The target, the ATP synthase epsilon chain from Desulfurella: MEKINCTIVTPEKLIVSKEVDQVIAPGIVGEFGVLPNHVPFISILDVGVVKLFYDNLQDKYVVAGGYLEFDNNVANILCDEVFTKDNVTKEEANKALSELESKLNEEKPNTSEYENINKDLLKYKYILNVLFEGEK

The starting design, a 75-residue minibinder: MIKVFEVESKSGKEYTVYAEPNDDKDIAPDSKVKLYVEDEDGDVVAQLYINDDLDEVTEDYAYDLLEQTFPELLE

Computed backbone of the complex, before any changes:
């Protein structure tokens, strides 16, 4: 059974390198899936969740700002930020979300500042809902 | 049910695009519609999950979504 060699990196470090059955990534218009022998491509990633499926298991990574390049069963995911349970806490994410919600209430819609705050809000919502779901 | 579109890349490659209600709840539980693309050999070469209603997925819309996500597919 063919596999994909998948890496996720930031400018500072390698986050993961793993042989997987499928990659799901957050595209601009929706989540997209990559299976072995998928056509070569490069796609821009939105803020969201990269999911790696292997051996009936899955790992999830919250990503912000990046792209995926695929060729010859190699997927390289290059992101400005990647979050795992190891590099962010639920308390930090809740605090950031609360501060961003307050800032958003002070801004006018349709400004670049408003949209930047919304992207950061979405990032922390993914962190809480995906990495810390079901934790009290 | 299932919408089926035949699309052609700019270089003349032919694909069949399927749009259906999303049953892949383990993979993309919040998306209403799954799009997938078969090449001429019947192999699935691309998948896209969107949160639009199936009724709103036209051939032109599916083409635009695929072009934005997988630009090399339609070249």
């Amino acid at each position: 059974m063919e596999k994909i060699n998948c890496t996720i990196v930031t400018p500072e470090k390698l986050i993961v390198s793993k042989e997987v059955d499928q990659v799901i990534a957050p595209g601009i218009v929706g989540e997209f899936g990559v299976l072995p022998n998928h056509v070569p491509f490069i796609s821009i990633l939105d803020v969201g969740v990269v999911k790696l499926f292997y051996d009936n298991l899955q790992d999830k990574y919250v990503v912000a700002g990046g792209y995926l390049e695929f060729d010859n069963n190699v997927a390289n995911i290059l992101c400005d930020e990647v979050f795992t349970k190891d590099n962010v806490t639920k308390e930090e994410a809740n605090k950031a979300l609360s501060e961003l919600e307050s800032k958003l209430n002070e801004e006018k819609p349709n400004t670049s500042e408003y949209e930047n705050i919304n992207k950061d809000l979405l990032k922390y919502k993914y962190i809480l809902n995906v990495l810390f779901e079901g934790e009290k | 049910m299932i919408k089926v579109f035949e699309v052609e890349s700019k270089s003349g490659k032919e694909y069949t695009v399927y749009a259906e209600p999303n049953d892949d709840k383990d993979i993309a539980p919040d998306s209403k519609v799954k799009l997938y693309v078969e090449d001429e050999d019947g192999d699935v070469v691309a998948q896209l999950y969107i949160n639009d209603d199936l009724d709103e997925v036209t051939e032109d819309y599916a083409y635009d979504l695929l072009e934005q996500t997988f630009p090399e597919l339609l070249e």

The site combines an available strand edge, at target Glu31 and Gly33, with a largely nonpolar patch formed by target Val29, Phe32, His38, Val39 and Phe41. The binder's fourth strand pairs with that edge through the backbones of Gln47 and Tyr49. Binder Leu48, the first helix and the loop carrying Phe70 cover the patch, while binder Ile27 rests against target Ile24 and Phe53.

All structures and outcomes here are computed predictions, and no binding has been measured.

## Candidate 1

With Gln47Thr, Leu65Met and Thr69Leu, the modelled interface deteriorates relative to the starting design. Binder Thr47 retains the strand pairing, and Met65 in the helix still meets target Val29. Binder Leu69 adds contact with that valine but loses the backbone hydrogen bond to target Ser43. This loss may contribute, although the three effects cannot be separated. The starting design remains the running best.

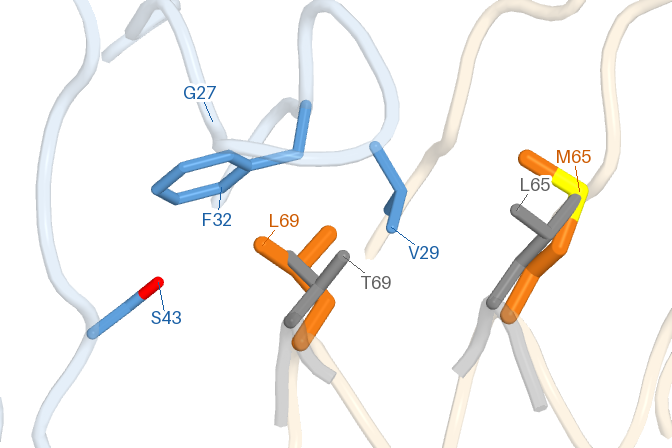
Thr69Leu and Leu65Met near target Val29, Phe32 and Ser43, with old side chains gray, new ones orange and target residues blue. Only one of the repeated predictions is pictured each time, with dashes for its possible hydrogen bonds; only those that persist from model to model count as bonds in the text.

## Candidate 2

Val45His, Leu65Val and Gln68Met give a design that is inferior by the score. On the strand, binder His45 hydrogen-bonds to the backbones of target Leu35 and Pro36. In the helix, Met68 reaches target Ile28, but the shorter Val65 almost loses target Val29. Thinner coverage of this nonpolar spot may outweigh the added polar contacts.

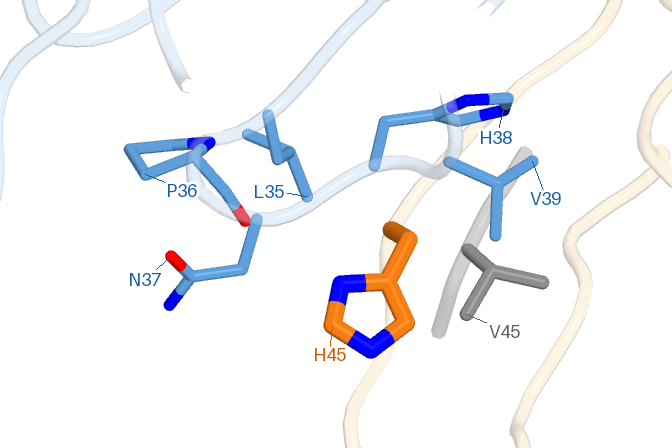
Val45His beside target Leu35, Pro36, Asn37 and His38.

## Candidate 3

Leu48Phe alone makes the modelled interface deteriorate sharply. The original leucine projects from the binder's pairing strand onto target Val29, Gly30 and Phe32. With phenylalanine, the binder cannot be placed reliably, which suggests that a larger, rigid ring fits this space poorly despite being hydrophobic.

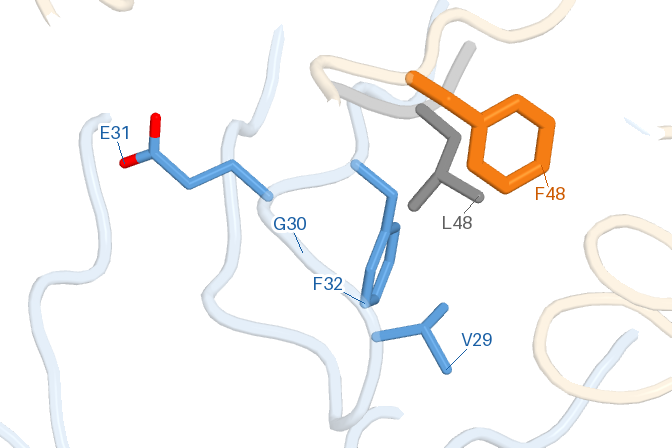
Leu48Phe with target Val29, Gly30, Glu31 and Phe32.

## Candidate 4

Gln47Leu leaves the score essentially unchanged and is not retained. The backbone hydrogen bond to target Gly33 persists, and the leucine adds contact with target Leu35. Strand pairing uses main-chain atoms, which probably explains why either a polar or a nonpolar side chain serves here.

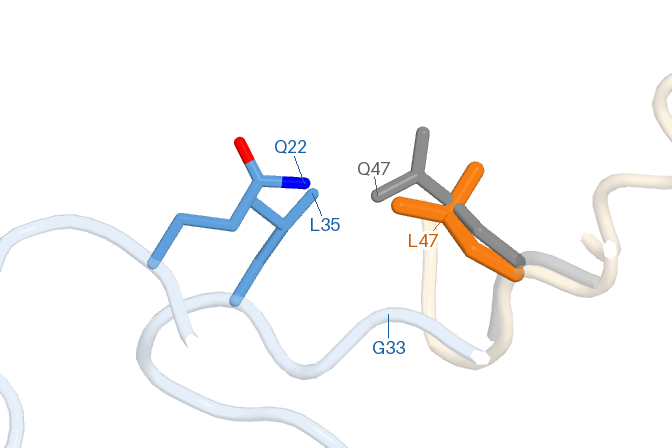
Gln47Leu near target Gln22, Gly33 and Leu35.

## Candidate 5

Combining Gln47Leu with Glu72Gly and Leu73Phe produces a design about level with the running best. Binder Leu47 again reaches target Leu35, and Phe73 in the terminal loop covers target His38 as well as Val39. Binder Gly72, however, gives up the glutamate's contact with target Phe41 and its hydrogen bond to target Ile42. Gains and losses may cancel, and the starting design stays.

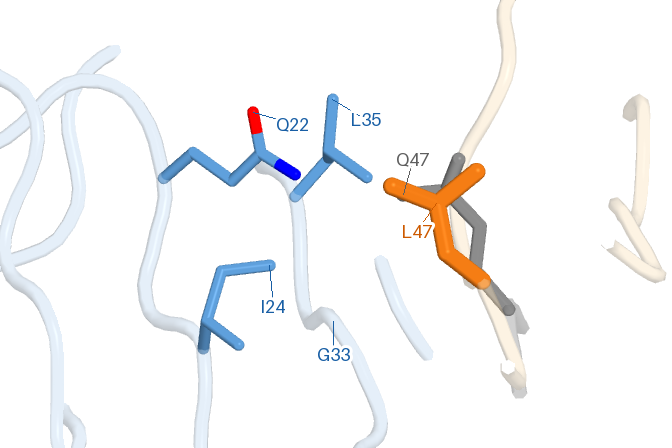
Gln47Leu with target Gln22, Ile24, Gly33 and Leu35.

## Candidate 6

With Ala28Val, Val45Ile and Gln47Val, the modelled interface improves. Binder Ile45 extends the backbone pairing to target Leu35 and lies against target Asn37 and His38. Binder Val47 keeps the bond to target Gly33, and loop residue Val28 meets target Glu31, while binder Leu48 draws away from target Val29 and Gly30. Beta-branched side chains favor extended strands and may support the longer pairing, but no single substitution can take the credit. All three pass into the new running best.

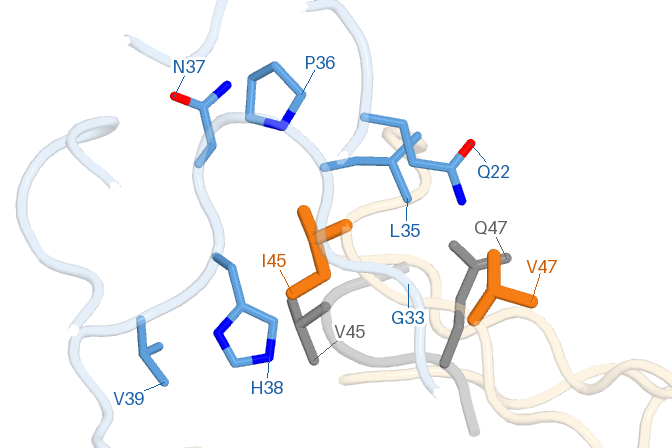
Val45Ile and Gln47Val alongside target Gly33, Leu35, Asn37 and His38.

## Candidate 7

Leu48Val is far inferior by the score. Both side chains only graze target Glu31 and Phe32, and neighboring binder Tyr49 loses target Ile24. These small contact changes do not explain so large an effect. Since phenylalanine also fares badly, leucine's particular size and shape appear to matter.

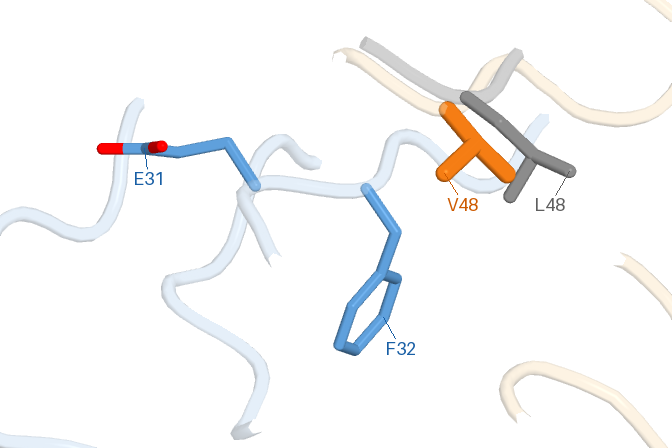
Leu48Val opposite target Glu31 and Phe32.

## Candidate 8

When Leu48Val is joined by Ala46Ser and Pro71Thr, the modelled interface deteriorates. Binder strand positions 46 and 48 make only marginal contact before and after. In the loop, binder Thr71 gains a hydrogen bond to the backbone of target Ile42, while Tyr49 again loses target Ile24. Val48 is the likely liability, given its effect alone.

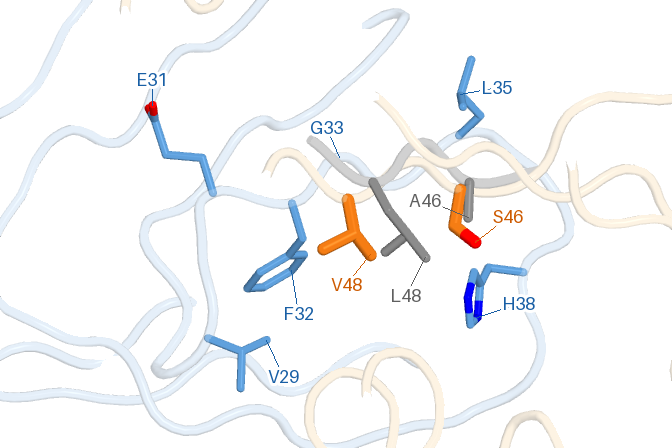
Ala46Ser and Leu48Val near target Glu31, Phe32, Gly33, Leu35 and His38.

## Candidate 9

Val44Glu, Val57Ile and Pro71Thr, all in loops, are together inferior by the score. Binder Glu44 meets target Leu35, position 57 remains without steady contact, and Thr71 pairs with the backbone of target Ile42. The binder also shifts, and its Ile45 loses the backbone bond to target Leu35. Pairing gained at one end of the site may not repay pairing lost at the other.

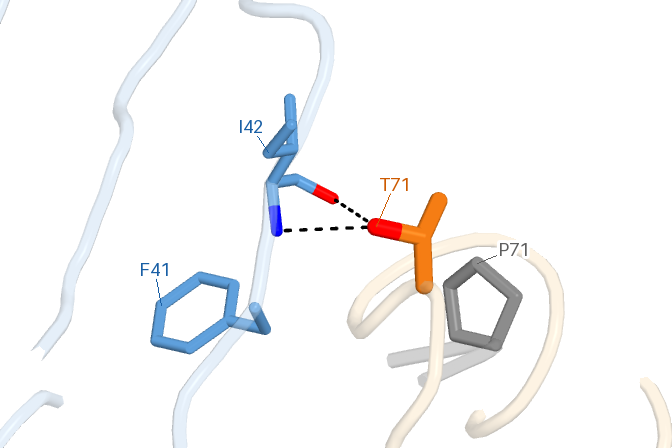
Pro71Thr near target Phe41 and Ile42, with the old binder laid onto the new pose.

## Candidate 10

Ile27Gly, Pro71Thr and Leu73Met yield a design that is superior by the score and becomes the running best. Binder Gly27 sheds the isoleucine's packing against target Ile24, Lys51 and Phe53 but keeps the backbone hydrogen bond to that lysine. Binder Pro29 now settles against target Ile24 and Glu31, and Met73 preserves contact with target His38 and Val39.

Unlike proline, binder Thr71 has a backbone NH and a hydroxyl, and it bonds to target Ile42 through both main chain and side chain. This time the pairing at binder Ile45 survives. Holding both may be the advantage, though the two earlier candidates with Thr71 show that it guarantees nothing.

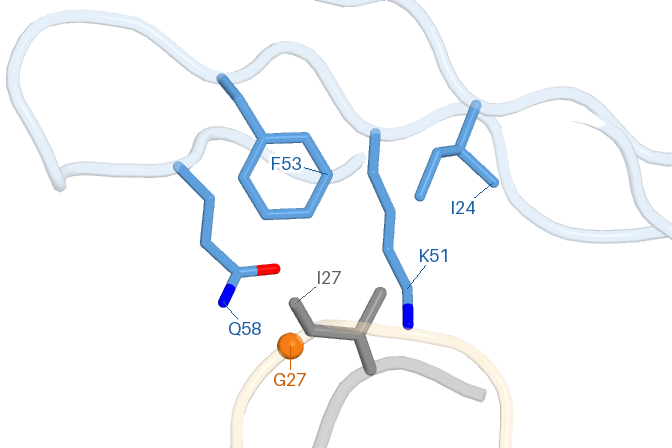
Ile27Gly beside target Ile24, Lys51, Phe53 and Gln58.

## Candidate 11

Under Leu48Pro, Tyr49Phe and Phe70Arg, the modelled interface deteriorates severely. All three original residues touch target Phe32, and no dependable arrangement of the complex emerges without them. Proline could distort the pairing strand, and arginine brings charge to an aromatic patch. Either seems a likelier cause than removal of the tyrosine hydroxyl.

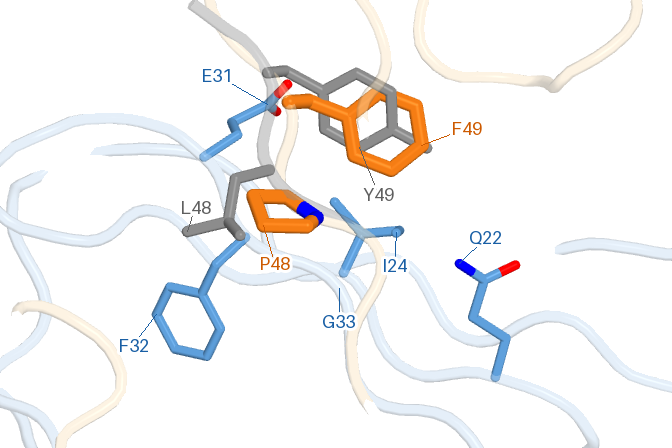
Tyr49Phe and Leu48Pro with target Ile24, Glu31, Phe32 and Gly33.

## Candidate 12

Gln68Arg makes little difference to the score and is not carried forward. Both residues lean from the binder's helix onto target Val29, plausibly through the methylene groups that they have in common.

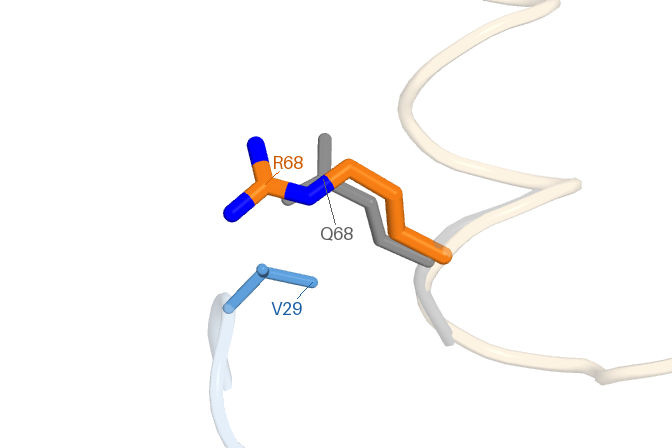
Gln68Arg next to target Val29.

## Candidate 13

The design carrying Ala46Met, Phe70Leu and Met73Glu is greatly inferior by the score. Its placement is too uncertain for new contacts to be read. Binder Met46 may crowd the strand where alanine only brushes the target, Leu70 offers target Phe32, His38 and Phe41 less surface, and Glu73 puts a charge near target Val39. Their separate contributions are unknown.

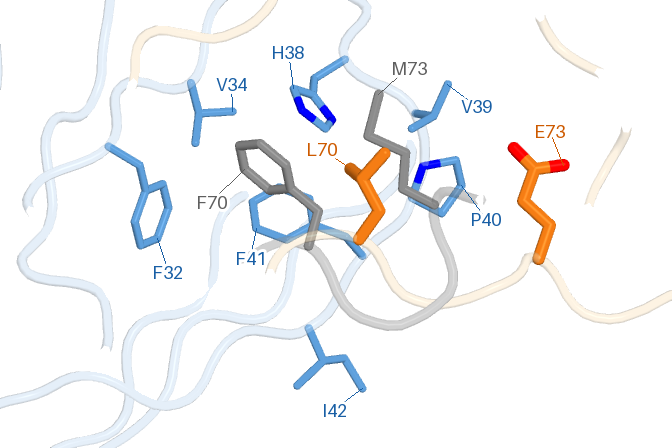
Phe70Leu and Met73Glu with target Phe32, His38, Val39 and Phe41.

## Candidate 14

Glu72Gly alone improves the modelled interface, giving a new running best. The glutamate by now has no stable target contact, so there is less to lose than in candidate 5. The glycine merely brushes target Pro40, and binder Thr71 loses packing against target Ile42 while keeping their backbone bond. Contacts do not account for the gain, but glycine's flexibility may ease the loop's fit.

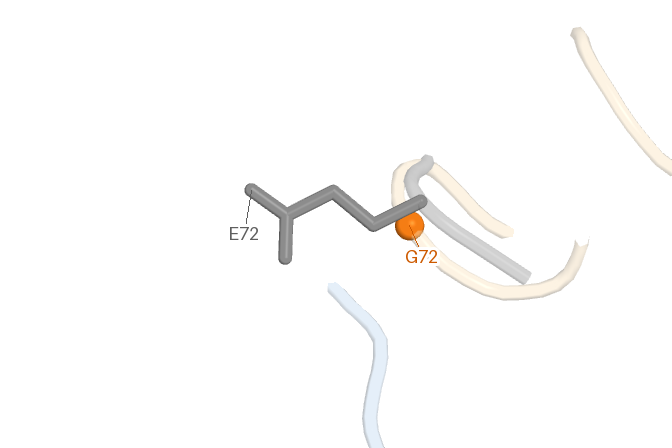
Glu72Gly, with no target residue close enough to be drawn.

## Candidate 15

Val28Leu, Val44Lys and Phe70Leu leave the score roughly where it is, and the running best stands. Binder Leu28 reaches target Ile24 and Phe53, and Lys44 meets target Leu35. Binder Leu70 holds target Phe32 and Phe41 but releases His38. An aliphatic side chain is therefore tolerated at position 70 in this combination, possibly with compensation from the other loops.

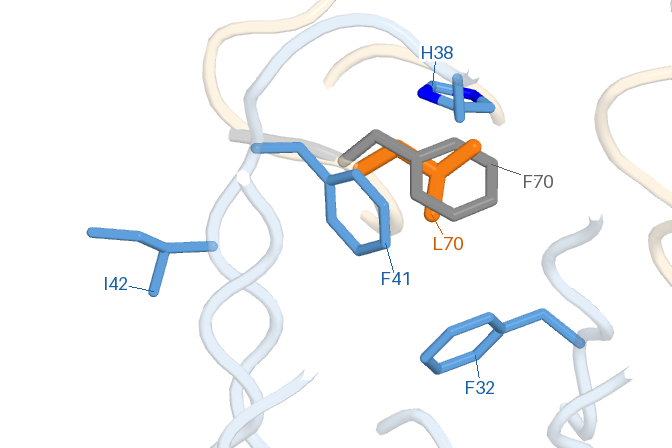
Phe70Leu among target Phe32, His38, Phe41 and Ile42.

## Candidate 16

With Phe70Asp alone, the modelled interface deteriorates sharply. The ring's packing against target Phe32, His38 and Phe41 gives way to glancing contact with target Phe41 and Ile42. Binder Thr69 and Thr71 lose their backbone bonds to target Ser43 and Ile42, and Met73 leaves target Val39. A short, charged side chain is costly to bury, and the spreading losses suggest that Phe70 anchors the whole loop.

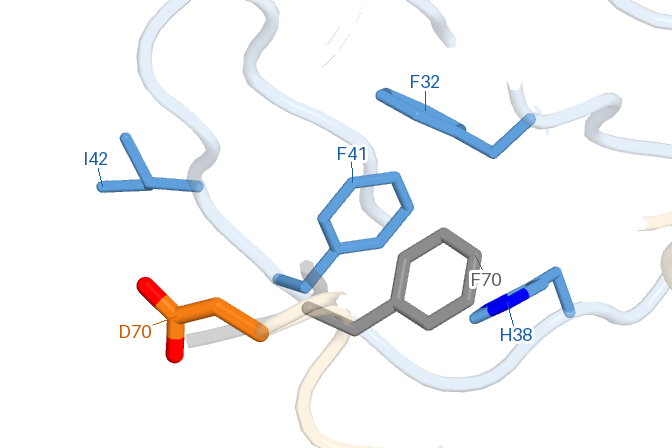
Phe70Asp among target Phe32, His38, Phe41 and Ile42.

## Candidate 17

Tyr49Pro, Phe70Val and Met73His make a design far inferior by the score, with no trustworthy placement on the target. Proline lacks the backbone NH used in strand pairing and probably disrupts the link to target Glu31. Binder Val70 and His73 may also cover the nonpolar patch less well, so the cause cannot be assigned to one position.

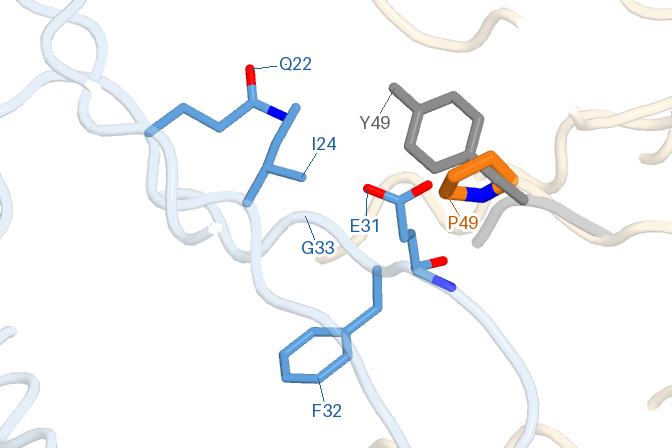
Tyr49Pro near target Ile24, Glu31, Phe32 and Gly33, with the variant laid onto the earlier design's pose.

## What the predictions favor

The overall best is candidate 14: MIKVFEVESKSGKEYTVYAEPNDDKDGVPDSKVKLYVEDEDGDVIAVLYINDDLDEVTEDYAYDLLEQTFTGMLE

It carries Ile27Gly, Ala28Val, Val45Ile, Gln47Val, Pro71Thr, Glu72Gly and Leu73Met. It is far superior to the start by the score, and its interface is predicted with confidence.

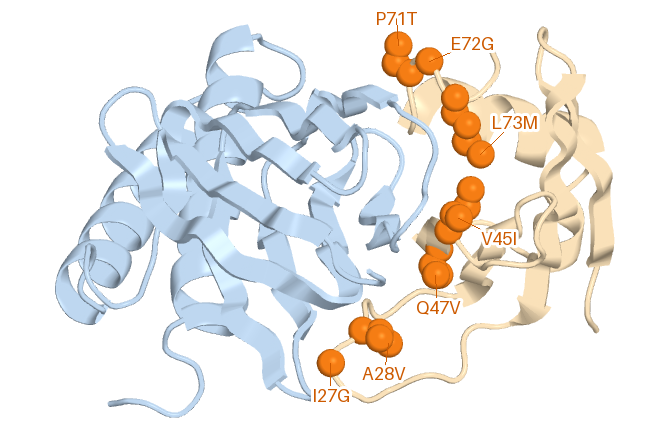
The final complex, with the target pale blue, the binder pale orange and side chains that differ from the start as orange spheres.

The predictions favor a binder strand whose positions 45, 47 and 49 pair with target Leu35, Gly33 and Glu31. Isoleucine, valine and tyrosine fill these places in the best design, with some latitude at 47. Binder position 48 favors leucine over both phenylalanine and valine.

Beside the strand, they favor a large hydrophobic residue at binder position 70, with phenylalanine the best supported, against target Phe32, His38 and Phe41. The preferred loop continues with Thr71 bonded to target Ile42, a flexible Gly72 and a nonpolar residue at 73 over target Val39. Binder helix positions 65 and 68 suit side chains long enough to reach target Val29.

The predictions argue against resizing binder Leu48 or placing charge at position 70. Less directly, from combined substitutions, they also disfavor proline in the pairing strand and new contacts that come at the expense of its backbone bonds.